Client: The target is a bacterial DUF4325 domain-containing protein, and the binder is a nanobody.
Target sequence: MSYTIDLELYRTKGAKIFTGRDRGREVRIACKIDSVAEQYDKIDIIIPSDLFSINPSFFEELFINVVKKYKEDKFYEKFNFMNKGEYPYEKPLKEAIKRILRENTALD
Starting binder: QVQLVETGGGLVQPGGSLRLSCTASGFTSSYVFMTWYRQAPGKQRELVAVISIRDGSANYTDSVRGRFTISRDNTKNMVYLQMNSLKPEDTAVYYCNVPAVDSWGQGTQVTVSS

Co-folded model of the target and the binder:
Amino acid sequence: MSYTIDLELYRTKGAKIFTGRDRGREVRIACKIDSVAEQYDKIDIIIPSDLFSINPSFFEELFINVVKKYKEDKFYEKFNFMNKGEYPYEKPLKEAIKRILRENTALD
Amino acid sequence: QVQLVETGGGLVQPGGSLRLSCTASGFTSSYVFMTWYRQAPGKQRELVAVISIRDGSANYTDSVRGRFTISRDNTKNMVYLQMNSLKPEDTAVYYCNVPAVDSWGQGTQVTVSS
């Protein structure tokens, strides 16, 4: 079945941005995304409606393990993004995925 | 090792209130989030509330927003869940969790029944 991760639950009060590698890591651990991805076939990620920005470094740290494990195509098959607003999250997400896959290759 | 102890559960009438406490011991103060989950009979464990230890930001699922309040006392490594306007559907075992160390307690039973 599917599992829902609502990023609103991890937003600092009043913040209109998700940014920072440390924050991405903290949210990854708190929402249990890595273990949930192993337990469920589909993961719904809810993007809050009133965001101005999501930095690629935030997405990079949030998704680093699942993108390394599943690679790009299977990541998109497994994760469904539900945008409650109009922020174009796709561009920073695509950039984050490229960085994860490039960094993994370069470090090898 | 991290130990989590939930207390404060009990039997309460609909519309009533309970305050749950979570005491954490045996760990450092480096964790960033603490959470409350609940599990009703025959259902999966579900998230209820999240608090950031860093800045105190509290967030809730829709089913409890406006009725429950999560709060913290960092000096005592304690987190609380104040539950108001309780409904029969709030009946569950309530668990606190420190995601950074993936640790769970035994839980505390909350029963809302007339």
No binding has been measured; the structures and the effects on affinity are all a model's predictions. First, Val32Leu + Asn59Ser: is this variant predicted to be better than the incumbent, worse, or the same?

Consultant: Much worse, by prediction. Val32, in CDR1, packs against target Glu26. Asn59, in CDR2, uses its side chain to hydrogen-bond the backbone of target Leu9 and Arg11, and also packs on Leu9. With both replacements the model settles on no reliable binding arrangement. Serine is polar but shorter than asparagine, so it may not span the same gap; the leucine could contribute too, and the pair is not separated. The starting design remains the incumbent.

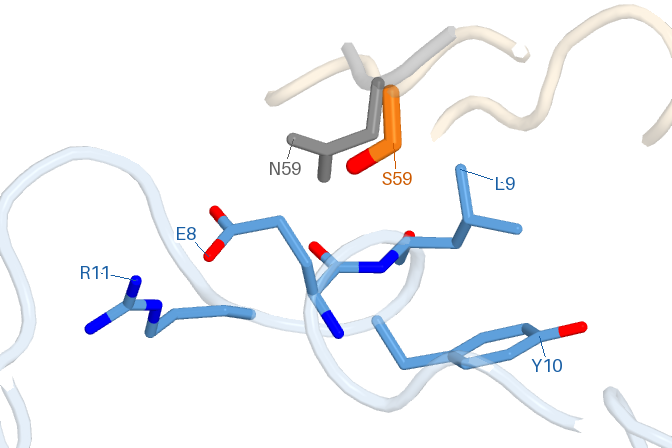
Asn59Ser laid onto the earlier design's pose, with the old side chain in gray, the new one in orange and target residues Glu8, Leu9, Tyr10 and Arg11 in blue. Dashes in these pictures mark polar contacts in a single prediction; the text follows the consensus of the predictions, so the two can differ.

Client: Is Phe33Asp + Val50Tyr likely to gain or lose affinity for the target?

Consultant: It is predicted to lose affinity, by a large margin. Phe33 in CDR1 packs on target Tyr10, Glu26 and Ala30, while Val50 in CDR2 packs on Tyr10. The variant has no trustworthy modelled pose. Aspartate gives up the aromatic surface and puts a negative charge where Glu26 already carries one, which probably hurts; the bulkier tyrosine may add to the problem. The incumbent stays.

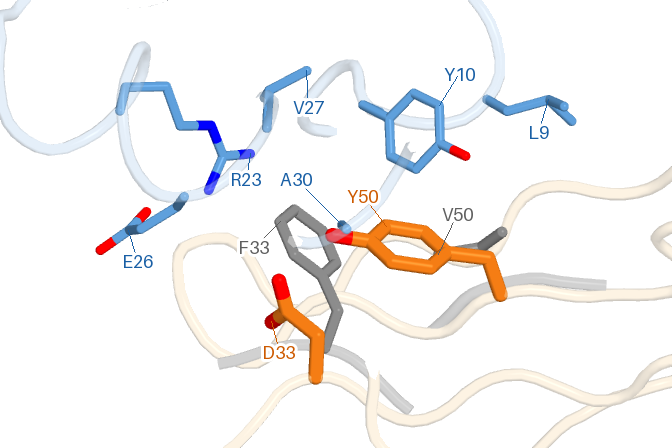
Phe33Asp and Val50Tyr laid onto the earlier design's pose, with target residues Leu9, Tyr10, Arg23, Glu26, Val27 and Ala30.

Client: For my report, what is the expected effect of Val50Trp + Asn59His on binding?

Consultant: Expected to diminish it greatly. Val50 is the small side chain against target Tyr10, and Asn59 is the one bonded to the backbone of Leu9 and Arg11. Once more, the model finds no dependable way for the variant to sit. Both new side chains are larger and aromatic, so crowding is a reasonable guess, though which of them matters more is unknown. The incumbent is unchanged.

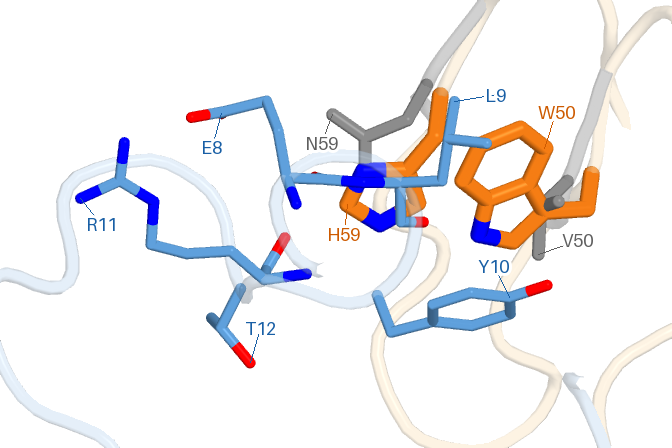
Val50Trp and Asn59His laid onto the earlier design's pose, with target residues Glu8, Leu9, Tyr10, Arg11 and Thr12.

Client: Now a single replacement, Val32Tyr. Is predicted binding higher or lower?

Consultant: Lower, plainly but not drastically. Tyr32 still packs on target Glu26, as Val32 did. The modelled differences lie elsewhere: framework Leu47 no longer packs on target Leu9, and Pro99 in CDR3 no longer packs on Ile29. Perhaps the larger side chain shifts the binder slightly, but the contacts do not prove it. The incumbent keeps Val32.

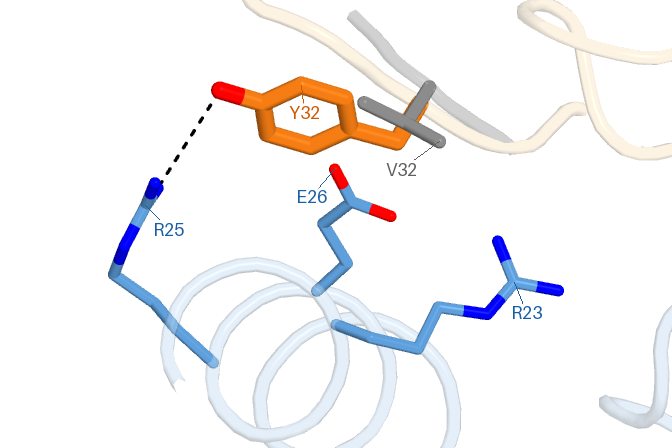
Val32Tyr, with target residues Arg23, Arg25 and Glu26.

Client: And Ala100Pro, in CDR3: predicted better, worse, or the same?

Consultant: Better, according to the model. Ala100 only grazes target Ile29, whereas Pro100 packs on it. Three other binder residues gain contacts: Phe33 with Arg23, Val50 with Leu9, and Val101, whose backbone now hydrogen-bonds Lys32. Proline offers more nonpolar surface than alanine and is more rigid, which may favor this loop shape. As the only replacement, it accounts for the gain by itself. This variant becomes the incumbent.

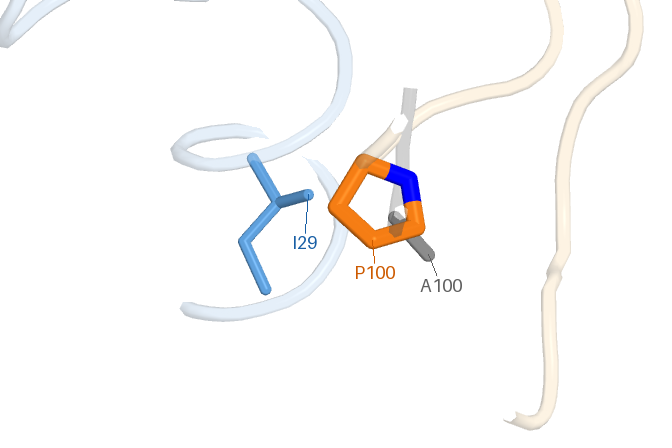
Ala100Pro, with target residue Ile29.

Client: On that background, is Val32Tyr + Pro99Asn likely to gain or lose affinity?

Consultant: Likely to lose a great deal, the model suggests. Val32 packs on target Glu26, and Pro99 packs on Ile29 and Ala30. With the two replacements together, no pose can be relied on. Asparagine swaps a nonpolar surface for a polar one beside Ile29 and Ala30, a plausible cost if its polar groups find no partner. The incumbent with Pro100 stands.

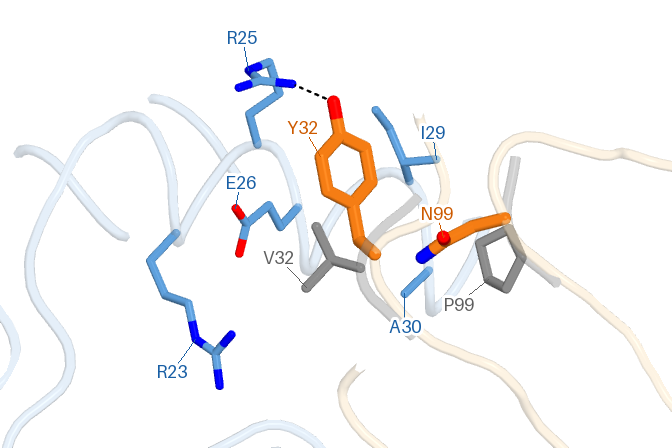
Val32Tyr and Pro99Asn, with target residues Arg23, Arg25, Glu26, Ile29 and Ala30.

Client: Suppose the same two are joined by two more: Tyr31Ser + Val32Tyr + Ser52Ile + Pro99Asn. What effect on binding is expected?

Consultant: Expected to enhance it, by a large margin. Tyr32 now hydrogen-bonds target Arg23 and packs on Arg23 and Glu26. Asn99 hydrogen-bonds both the backbone and the side chain of Glu26, while still packing on Ile29 and Ala30. Ile52, in CDR2, packs on Arg11 and Thr12, where Ser52 had no steady contact. Position 31 touches nothing steadily before or after. Framework Tyr37 also gains a hydrogen bond to the backbone of Ala30.

There are losses: Phe33 leaves Arg23, Val50 leaves Leu9, and Arg54 gives up its salt bridge with Glu26. Since Val32Tyr + Pro99Asn fares so badly alone, the benefit depends on adding Tyr31Ser, Ser52Ile or both; the predictions do not say which. This variant is the new incumbent.

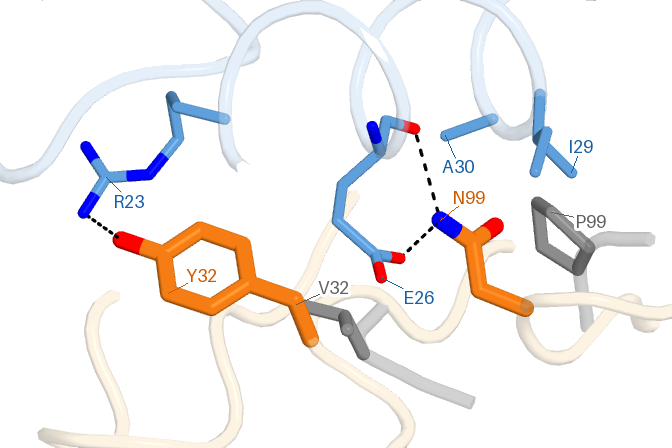
Val32Tyr and Pro99Asn, with target residues Arg23, Glu26, Ile29 and Ala30.

Client: Is predicted binding higher or lower after Ile52Leu + Asp55Leu?

Consultant: Much lower. In CDR2, Ile52 packs on target Arg11 and Thr12, and Asp55 hydrogen-bonds Thr12 and packs on it. The variant yields no firm pose. A leucine side chain cannot hydrogen-bond, so losing Asp55 is the likelier harm; leucine for isoleucine is a subtler change in shape, but it cannot be cleared. The incumbent holds.

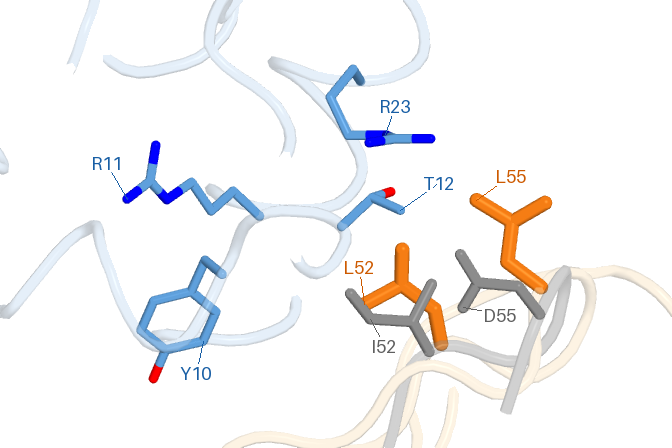
Ile52Leu and Asp55Leu, with target residues Tyr10, Arg11, Thr12 and Arg23.

Client: How about Asn59Trp + Asn99His: predicted better, worse, or the same as the incumbent?

Consultant: Far worse. Asn59 bonds the backbone of target Leu9 and Arg11, and in this incumbent it also hydrogen-bonds Lys13. Asn99 bonds Glu26 and packs on Ile29 and Ala30. The model cannot place the variant with any assurance. Both positions exchange a compact polar side chain for a bulkier ring, which probably fits poorly, but the shares of blame are unknown. No change of incumbent.

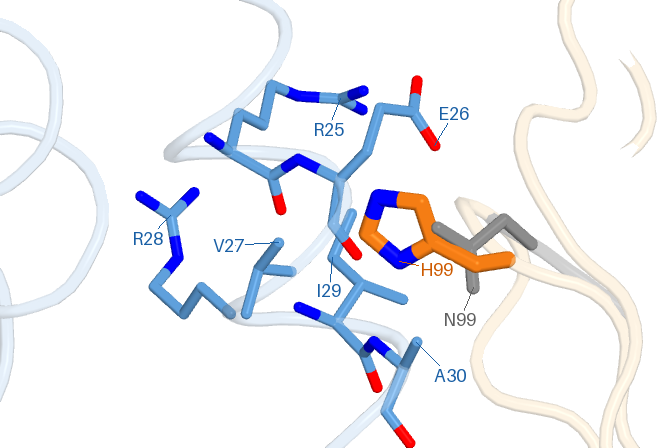
Asn99His laid onto the earlier design's pose, with target residues Arg25, Glu26, Val27, Arg28, Ile29 and Ala30.

Client: Is Phe33Thr + Ser57Lys likely to gain or lose affinity?

Consultant: Likely to lose it heavily, as modelled. Phe33 packs on target Tyr10, Glu26, Val27 and Ala30; Ser57, in CDR2, packs on Thr12. No credible pose emerges for the variant. Threonine is much smaller than phenylalanine and not aromatic, so it would probably leave that surface poorly covered. Lysine also brings a positive charge to a stretch that includes target Arg11 and Lys13. The incumbent remains.

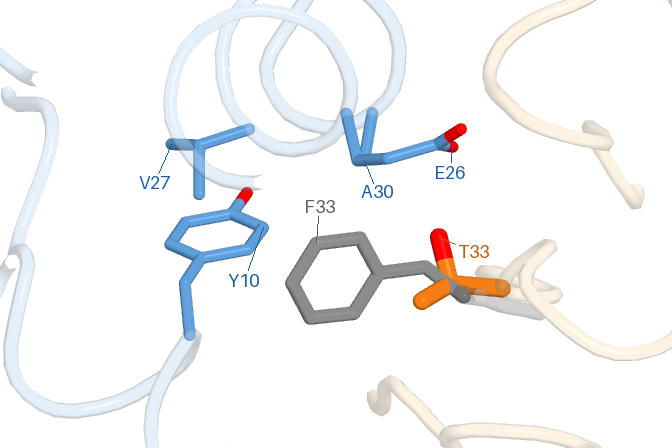
Phe33Thr laid onto the earlier design's pose, with target residues Tyr10, Glu26, Val27 and Ala30.

Client: For the report again: what is expected of Phe33Met + Arg54Gln + Asn97Arg + Asn99Arg?

Consultant: Expected to diminish binding, though less severely than many of the others. Here the model does offer a pose, but a different one. Arg97 and Arg99, both in CDR3, form salt bridges with target Glu26, and Arg99 also packs on Arg23. Gln54 packs on Leu9, where Arg54 had sat close to the like-charged Arg23. Against that, Met33 keeps only Glu26 of Phe33's partners, and Asn97's hydrogen bond to Lys32 is gone. New salt bridges evidently do not make up for the rearrangement, and no single replacement can be blamed. The incumbent stays.

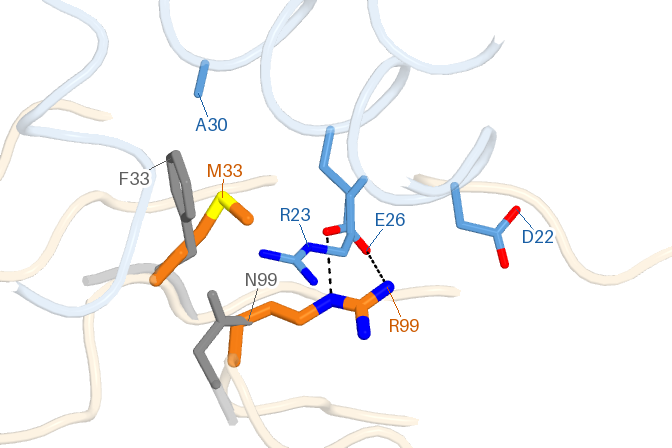
Phe33Met and Asn99Arg, the old binder laid onto the new pose, with target residues Asp22, Arg23, Glu26 and Ala30.

Client: Is binding predicted higher or lower after Tyr32Val + Ile52Ser + Asn99Asp + Val101Ile?

Consultant: Lower, by a wide margin. Tyr32 bonds target Arg23, Ile52 packs on Arg11 and Thr12, Asn99 bonds Glu26, and the backbone of Val101 bonds Lys32. The variant is left without a convincing pose. Asp99 would set a negative charge against Glu26, a likely source of repulsion, while Val32 and Ser52 bring back the starting residues at those positions. The effects are not separable, and the incumbent is kept.

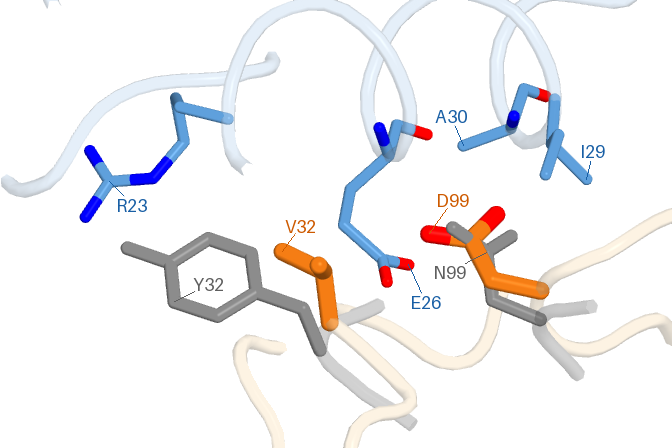
Tyr32Val and Asn99Asp laid onto the earlier design's pose, with target residues Arg23, Glu26, Ile29 and Ala30.

Client: Would Ile52Trp + Asn59Leu be predicted better, worse, or the same?

Consultant: Much worse. Ile52 lies on target Arg11 and Thr12; Asn59 bonds the backbone of Leu9 and Arg11 as well as Lys13. The modelled complex is too uncertain to read. Leucine is close to asparagine in size but has no polar group to make those bonds, which probably matters, and tryptophan may be too large for position 52. The incumbent is untouched.

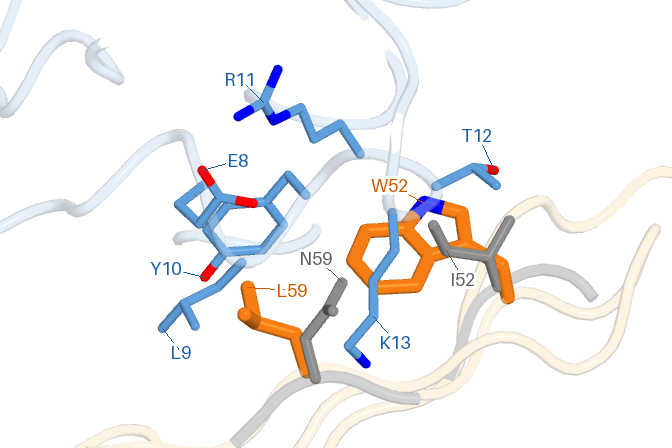
Ile52Trp and Asn59Leu laid onto the earlier design's pose, with target residues Glu8, Leu9, Tyr10, Arg11, Thr12 and Lys13.

Client: Is Tyr32Arg + Ser57Asp + Pro100Ser + Val101Leu likely to gain or lose affinity?

Consultant: Likely to lose much of it, on the model's account. Tyr32 contacts target Arg23 and Glu26, Ser57 packs on Thr12, Pro100 now only skims Ile29, and Val101 bonds Lys32 through its backbone. None of this can be traced in the variant, which lacks a secure pose. Arg32 would face the like charge of Arg23, one plausible cause among four replacements. The incumbent goes forward.

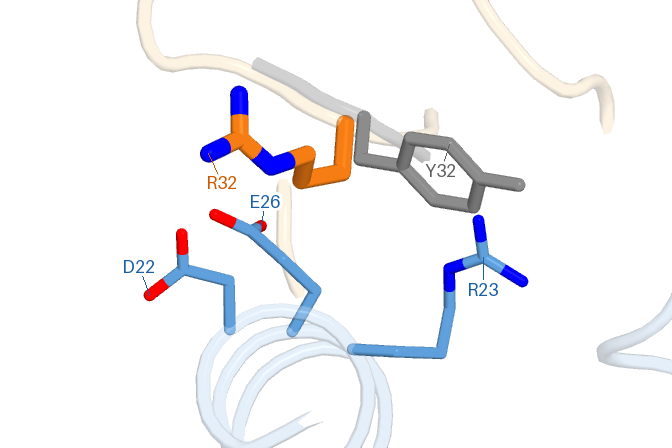
Tyr32Arg laid onto the earlier design's pose, with target residues Asp22, Arg23 and Glu26.

Client: What effect is expected from Tyr32Leu + Phe33Trp + Ile52Tyr + Asn99Pro?

Consultant: Expected to diminish binding severely. The four positions cover target Arg23 and Glu26 (Tyr32), Tyr10 through Ala30 (Phe33), Arg11 and Thr12 (Ile52), and Glu26, Ile29 and Ala30 (Asn99). The model gives no pose worth interpreting. Leucine and proline both lack the polar side-chain groups that bond Arg23 and Glu26 in the incumbent, a likely part of the loss. The incumbent survives.

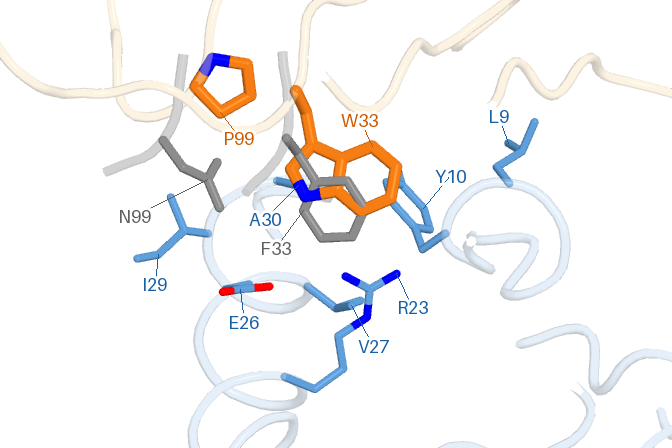
Phe33Trp and Asn99Pro, with target residues Leu9, Tyr10, Arg23, Glu26, Val27, Ile29 and Ala30.

Client: And Tyr32His + Arg54Tyr + Ser57Ala + Asn59Asp: is predicted binding higher or lower?

Consultant: Far lower. Tyr32 bonds target Arg23, Arg54 sits near that same arginine without a favorable contact, Ser57 packs on Thr12, and Asn59 bonds the Leu9 and Arg11 backbone and Lys13. Removing Arg54's like charge might have been expected to help, yet the variant has no stable modelled pose. The contacts cannot show which replacement is responsible. The incumbent stays.

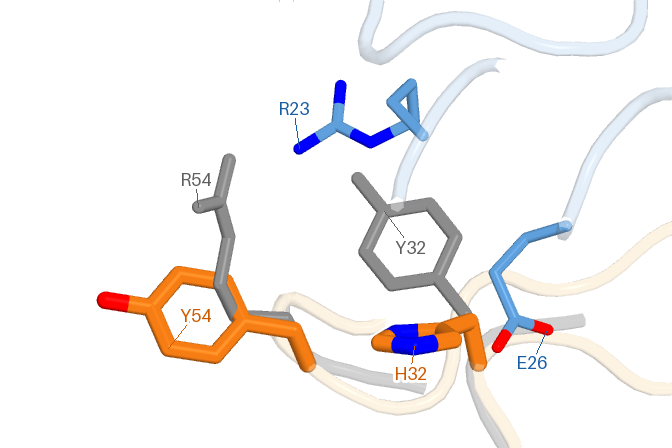
Tyr32His and Arg54Tyr laid onto the earlier design's pose, with target residues Arg23 and Glu26.

Client: Take Tyr32Arg on its own. Better, worse, or the same, by prediction?

Consultant: Far worse, and here the cause is isolated: this one replacement is enough to cost the model its confidence in the pose. Tyr32 hydrogen-bonds target Arg23 and packs on Arg23 and Glu26. Arginine could in principle attract Glu26, but repulsion from Arg23 probably outweighs that. The incumbent keeps Tyr32.

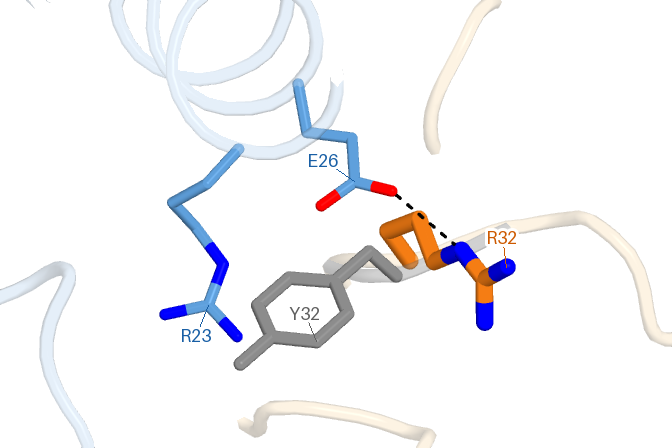
Tyr32Arg, with target residues Arg23 and Glu26.

Client: Is Ile53Thr + Asp102Met likely to gain or lose affinity?

Consultant: Likely to gain affinity, by a plain margin in the predictions. Residue 53, in CDR2, has no steady target contact before or after. In CDR3, Asp102 merely brushes target Lys32, while Met102 packs on Ile29. A flexible nonpolar side chain suits that nonpolar neighbor, so Met102 is the more visible contributor, but the two were not tried apart. This variant becomes the incumbent.

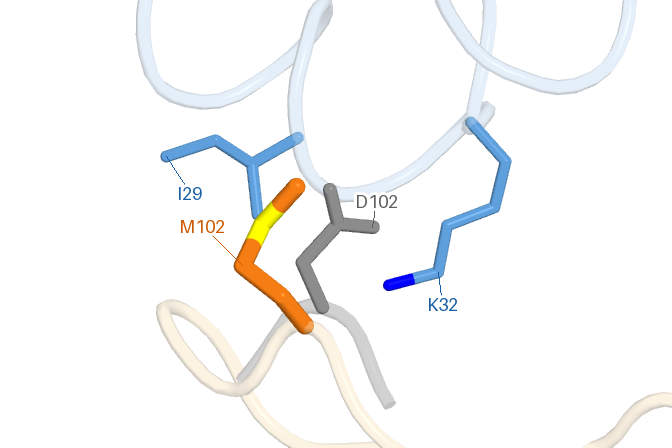
Asp102Met, with target residues Ile29 and Lys32.

Client: Which design finishes as the overall best, and what does this target want from a binder?

Consultant: The last variant is the overall best, predicted to bind far better than the starting design.
Final binder: QVQLVETGGGLVQPGGSLRLSCTASGFTSSSYFMTWYRQAPGKQRELVAVIITRDGSANYTDSVRGRFTISRDNTKNMVYLQMNSLKPEDTAVYYCNVNPVMSWGQGTQVTVSS

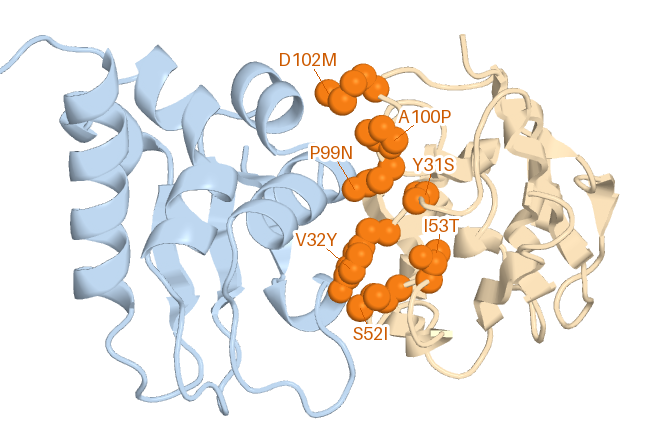
The whole final complex, with the target in pale blue, the binder in pale orange and the side chains that differ from the start as orange spheres.

Consultant: The predictions favor a nonpolar, aromatic center ringed by precise polar contacts. Phe33 covers target Tyr10, Glu26, Val27 and Ala30; aspartate, threonine, tryptophan and methionine all came out worse there, though always in company. Val50 should probably stay small beside Tyr10, since tyrosine and tryptophan both appeared in failing pairs.

Asn59 and Asn99 call for compact side chains that can hydrogen-bond, the first to the backbone of Leu9 and Arg11, the second to Glu26. No substitute for Asn59 fared well, nor did any for Asn99 once it was in place, but none was tested alone. Asp55, bonded to Thr12, also looks worth keeping.

Position 32 depends on context. Tyrosine hurts in the starting design, yet serves well alongside Ser31, Ile52 and Asn99. Arginine there is the clearest thing to avoid, being harmful by itself next to Arg23. Ile52 suits Arg11 and Thr12, and its leucine, serine, tryptophan and tyrosine substitutes all sat in losing combinations.

Around Ile29, nonpolar CDR3 residues are favored: Pro100 on its own evidence, Met102 more tentatively. Finally, be wary of adding charge for its own sake. Even new salt bridges to Glu26 came with a changed pose and weaker predicted binding.